# Minibinder mutations against a nuclear transport factor 2 family protein

The target is a nuclear transport factor 2 family protein from Henriciella.

Target sequence: MPQFPQLWEIEKQLWTGPAEDYDKLMAENCVMVFPLPAGILSRDAIIETVKMAPRWDDVEIDSVSEIQSSETTVTLAYVGRGLKGSDTYEAYCSSTYVCTDGDWRIVQHQQTPA

Starting binder: GEEERERAIEELSAAADRTLAAVDAGEPIDEPFDAFVAVFERVIAESSPEELDEFYDQARADRDFQRKLVELVRRAPAEAAGYIVAHVNGPFIP

The predicted pose of the binder on its target:
Amino acid sequence: MPQFPQLWEIEKQLWTGPAEDYDKLMAENCVMVFPLPAGILSRDAIIETVKMAPRWDDVEIDSVSEIQSSETTVTLAYVGRGLKGSDTYEAYCSSTYVCTDGDWRIVQHQQTPA
Amino acid sequence: GEEERERAIEELSAAADRTLAAVDAGEPIDEPFDAFVAVFERVIAESSPEELDEFYDQARADRDFQRKLVELVRRAPAEAAGYIVAHVNGPFIP
């Protein structure tokens, strides 16, 4: 049973959900790291990308780890398998969340394709 | 066919160059980036699913074109970067 089930729900929501979810759940200083040519994207580029991209129909999350580095900082690590129509995509992923005033927001995400 | 895909990549590459030049000069990118988008959307509209797969394979194998995409994503305004990541790069977004 995970110690932070709400963070795993947010993680899934960010795979499948619209740009409005990113606007709410992403910290101002968030960066995400993707394979080239995307590379390192900051908040505005992430939101613009999600506005235009077909979202994942579903994501399977396996091989999970939770690393709590402080009372307000948790890193998730997992294998993500995104499904988009008949296409699948598998990556080794990490995400870091920070809690401010009771609200958890993502500050970091990285994908390493399998 | 094959000649059409190569021509499309050359047009995209030239529009990318003009877009990056506008960024370097501190000028609006609207015109050259709209040209980039127009070529890409023409490819989508005129291609069968199989032809579109071949276009993406050819574009990904073109090292010079890929370098220009990396530069656009890094240096262009967020809207242009997002377009490239969403449509030209593929499925790597959470």

All structures and binding effects here are computed, not measured.

## Helix 5 and its neighbours

Round 1 is G82A+F92Q, predicted to be neutral. On binder helix 5, alanine firms up glycine's faint contact with target E48 and M52. In the C-terminal loop, glutamine gives up phenylalanine's contact with target Y89. The effects may cancel or both be small, and neither mutation is kept.

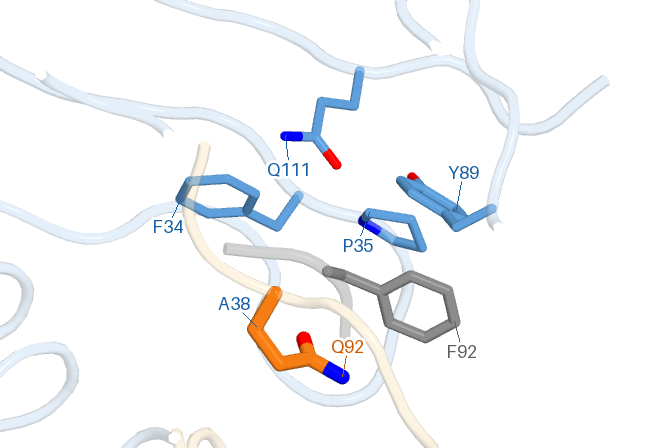
F92Q, with the old side chain gray, the new one orange, and target F34, P35, A38, Y89 and Q111 blue. In every panel, a dashed line is a polar contact in that particular model; the description keeps to bonds found in a majority of the models.

Round 2 introduces N89P, with essentially no change in computed binding. This loop position lets go of target P37, while binder P91 picks up target P35, perhaps compensating. The starting design remains the baseline.

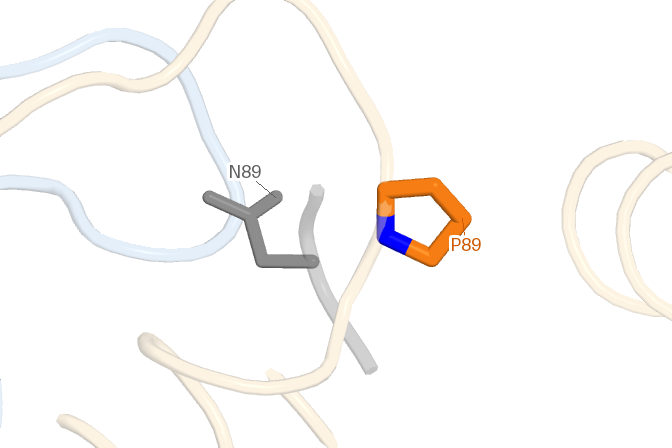
N89P, with the old binder laid onto the new pose.

In round 3, A78P+H87K is expected to raise affinity. Proline rests against target D44, as alanine did. Lysine keeps histidine's contact with target M52 and adds a hydrogen bond to its backbone. That bond plausibly helps, but the two helix 5 mutations arrive together, and both enter the baseline.

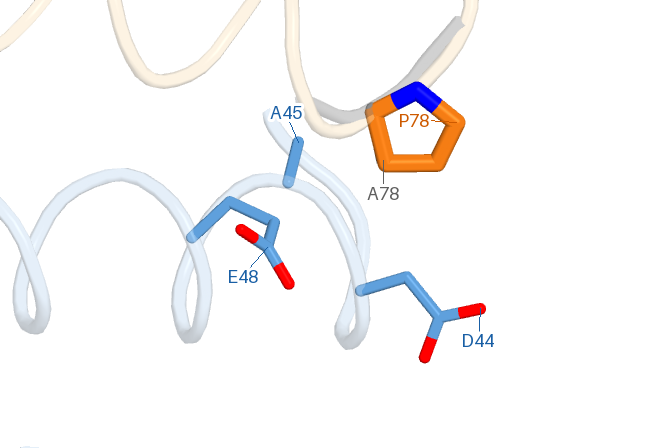
A78P beside target D44, A45 and E48.

The round 4 variant, P78W+V85F, is predicted to associate far less readily than the baseline. Binder V85 normally nestles among target A38, L41 and T49, and P78 meets target D44. Either aromatic replacement could be too bulky, but the complex cannot be modelled reliably enough to tell.

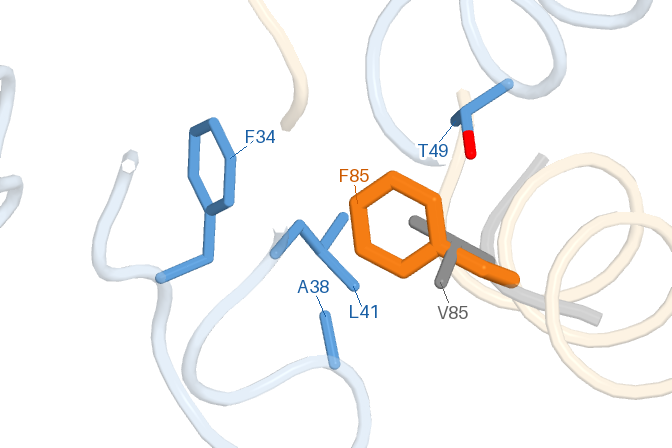
V85F among target F34, A38, L41 and T49.

Round 5, Q66T+A81G, gives a much worse predicted binder. Position 66 on helix 4 loses a glancing contact with target P37, and position 81 loses one with target A45. Such small losses hardly explain the drop, though glycine may also loosen helix 5.

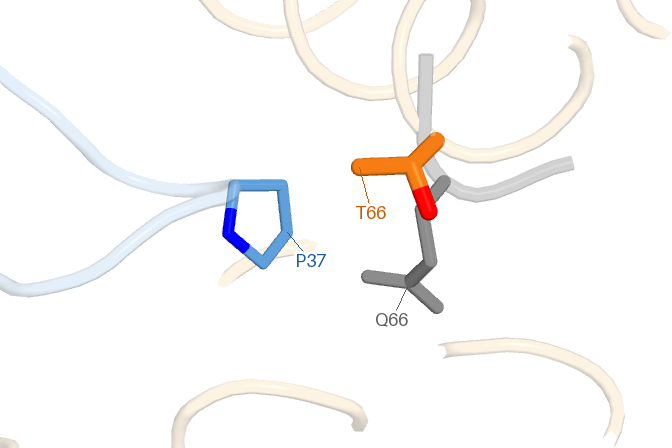
Q66T near target P37.

Round 6 brings A86T, and computed binding declines steeply. Alanine fits against target T49, M52 and A53, whereas threonine holds only the last two. A beta-branched side chain probably sits poorly where the helix comes so close to the target.

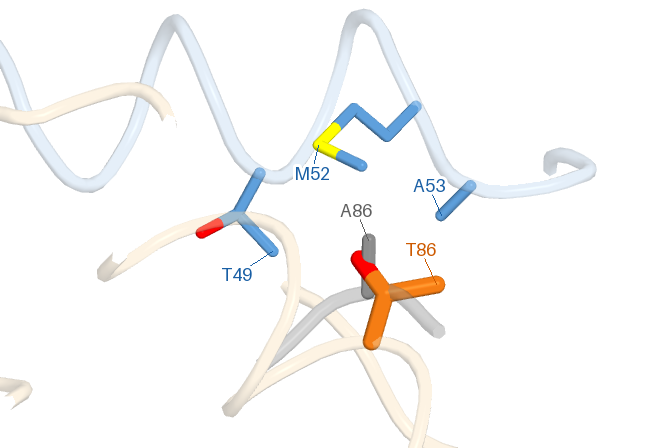
A86T with target T49, M52 and A53.

In round 7, F92V+I93K is not expected to alter affinity. Valine loses the ring's contact with target Y89. Lysine takes over that contact, giving up isoleucine's packing against target P35 and its backbone hydrogen bond to target K84. The loop seems able to trade partners, and the baseline stands.

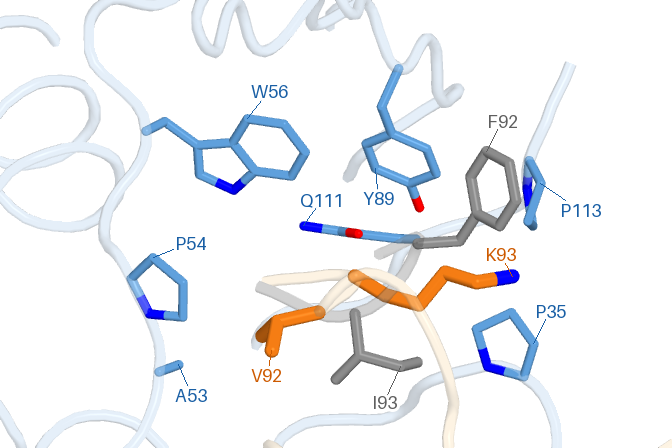
F92V+I93K with target P35, W56, Y89 and nearby residues.

Round 8's G82Q variant is predicted to associate far less readily. Glycine lies just within reach of target A45, E48, T49 and M52, probably leaving too little room for glutamine. No trustworthy model of the bound variant is available to confirm this.

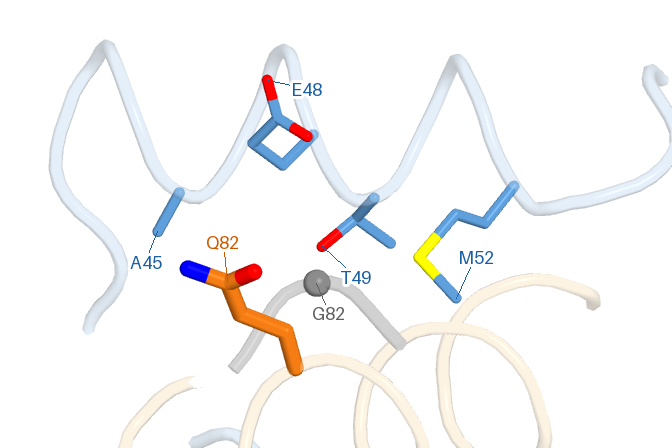
G82Q facing target A45, E48, T49 and M52.

Round 9 is E79G+G82I, predicted to be a far worse binder. Removing binder E79 ends both its like-charge pairing and its packing with target E48. Isoleucine now touches E48, but the binder's V73, P78 and V85 lose target A38, D44 and L41, respectively. Bulk at 82 may be wedging the surfaces apart, although the new glycine could also contribute.

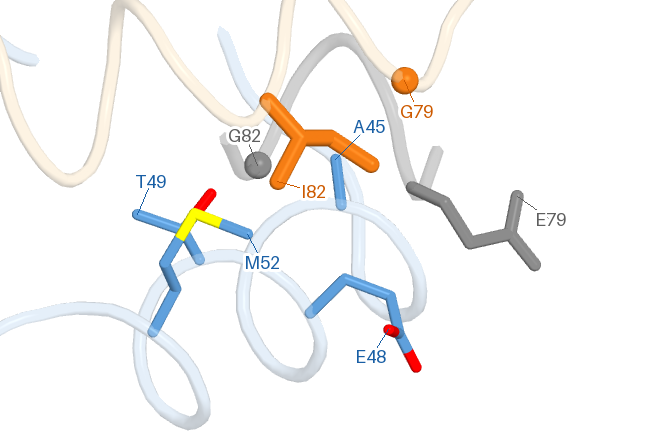
E79G+G82I beside target A45, E48, T49 and M52.

Round 10 introduces K87V, and the computed outcome is weaker binding. Short, nonpolar valine loses both the packing and the hydrogen bond with target M52. New contacts elsewhere do not make up the difference, suggesting that lysine's reach is useful in this baseline.

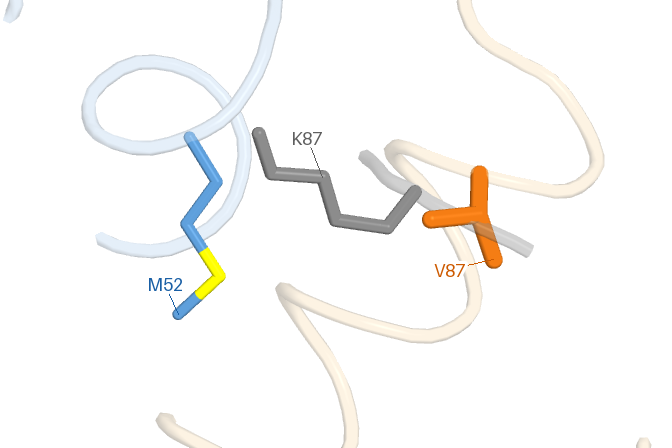
K87V near target M52.

## The C-terminal loop and its junction with helix 5

In round 11, A81G+I93N is expected to lower affinity. Asparagine exchanges target P35 for A53 and still hydrogen-bonds to target K84. Glycine again loses target A45, and binder P78 slips off target D44. Both variants containing A81G fare poorly, which casts suspicion on it without isolating it.

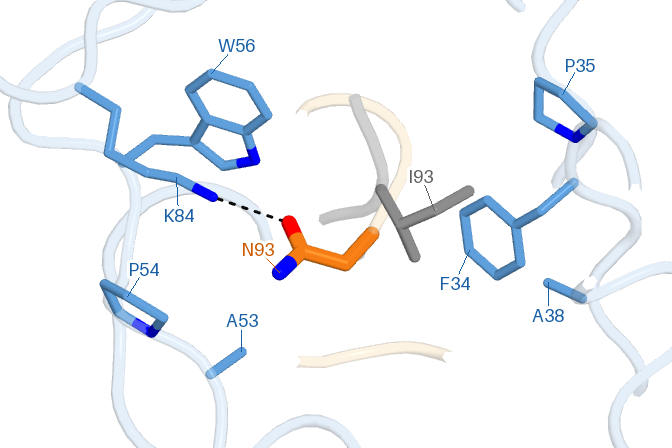
I93N with target P35, A53, K84 and nearby residues.

The round 12 variant, V88F, is predicted to associate far more readily and becomes the baseline. Valine had no lasting target contact, and phenylalanine only grazes target P37. However, binder N89 now hydrogen-bonds to the backbone of target P35 and A38, and binder V70 regains target L36. The benefit looks indirect, with the ring perhaps steadying the junction of helix and loop.

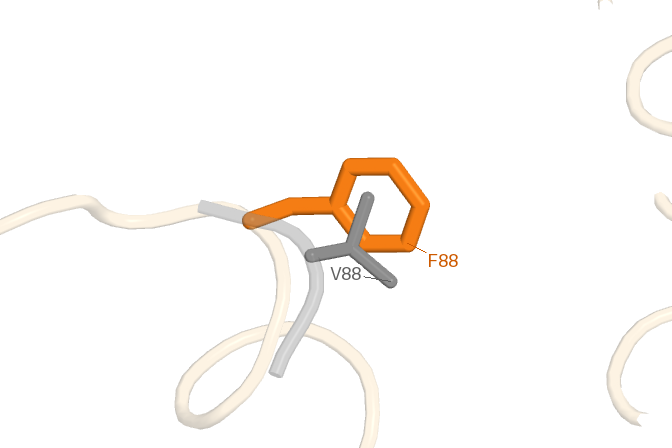
V88F, with no target residue close enough to be drawn.

Round 13, N89E+P91V, yields a much worse predicted binder. Valine preserves proline's contacts with target W56 and Y89. Glutamate still touches target P37 but forfeits the hydrogen bonds to P35 and A38. Unlike asparagine's amide, a carboxylate cannot donate to backbone carbonyls, making N89E the likelier cause.

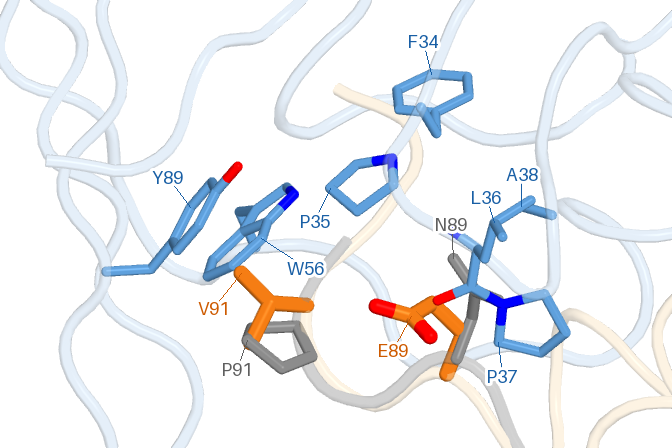
N89E+P91V with target F34 through A38, W56 and Y89.

## Around the target's P35 to A38 loop

Round 14 brings V85E, and computed binding falls sharply. The variant cannot be placed on the target with any certainty. Valine's site against target A38, L41 and T49 is largely nonpolar, so burying a charge there is probably costly.

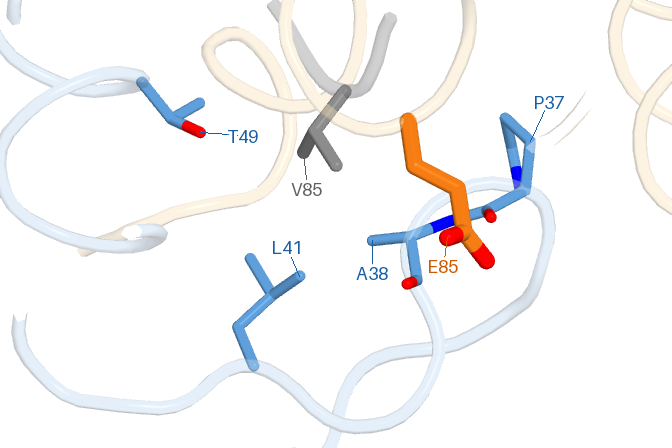
V85E among target P37, A38, L41 and T49.

In round 15, V70F is expected to reduce affinity. Both side chains reach from helix 4 to target L36 and P37, so the contacts do not explain the decline. The ring may simply fit less comfortably.

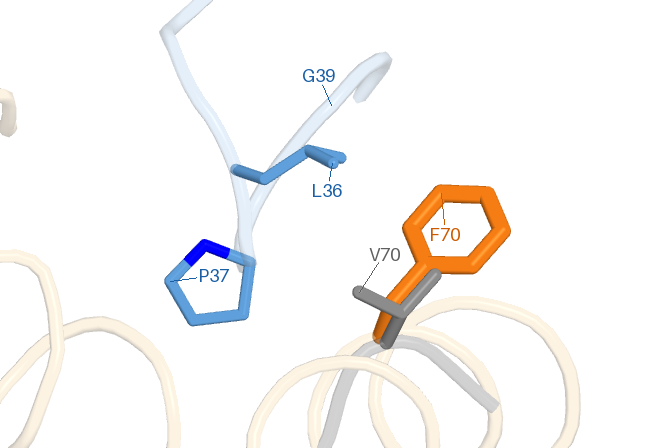
V70F beside target L36, P37 and G39.

Round 16's N89V variant is predicted to associate far less readily than the baseline. Valine still leans on target P37 and A38, but the hydrogen bonds to the target backbone disappear and the binder's tail rearranges. Those bonds probably account for asparagine's value. This also fits the neutral N89P result, which comes from a design that lacks them.

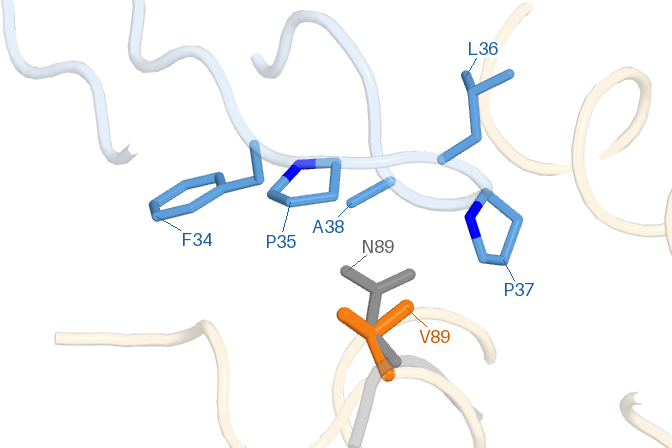
N89V alongside target F34 through A38.

## What this target wants from a binder

The best design carries A78P+H87K+V88F. It is predicted to bind far better than the start, and its interface is modelled with confidence.

Final binder: GEEERERAIEELSAAADRTLAAVDAGEPIDEPFDAFVAVFERVIAESSPEELDEFYDQARADRDFQRKLVELVRRAPPEAAGYIVAKFNGPFIP

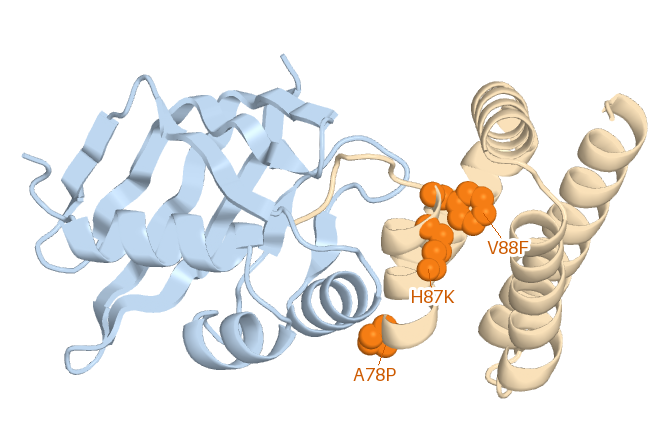
The final complex, with the target pale blue, the binder pale orange, and side chains that differ from the start as orange spheres.

The predictions favor a close fit between binder helix 5 and the target surface from D44 to A53. That means compact binder residues: glycine or possibly alanine at 82, valine at 85, alanine at 86 and probably alanine at 81. Proline at 78 and lysine at 87 are favored as a pair, although K87 is not among the final design's steady contacts.

At the target's P35 to A38 loop, they favor valine at binder position 70, phenylalanine at 88 and a hydrogen-bonding asparagine at 89. The binder's tail, P91 to P94, covers a largely hydrophobic patch including target Y22, F34, W56 and Y89. Positions 92 and 93 tolerate some substitutions, at least in designs without F88.

The changes to avoid, on these predictions, are bulk at binder positions 70, 82 and 86, negative charge and probably bulk at 85, valine at 87, and loss of the amide at 89 once it engages the target backbone.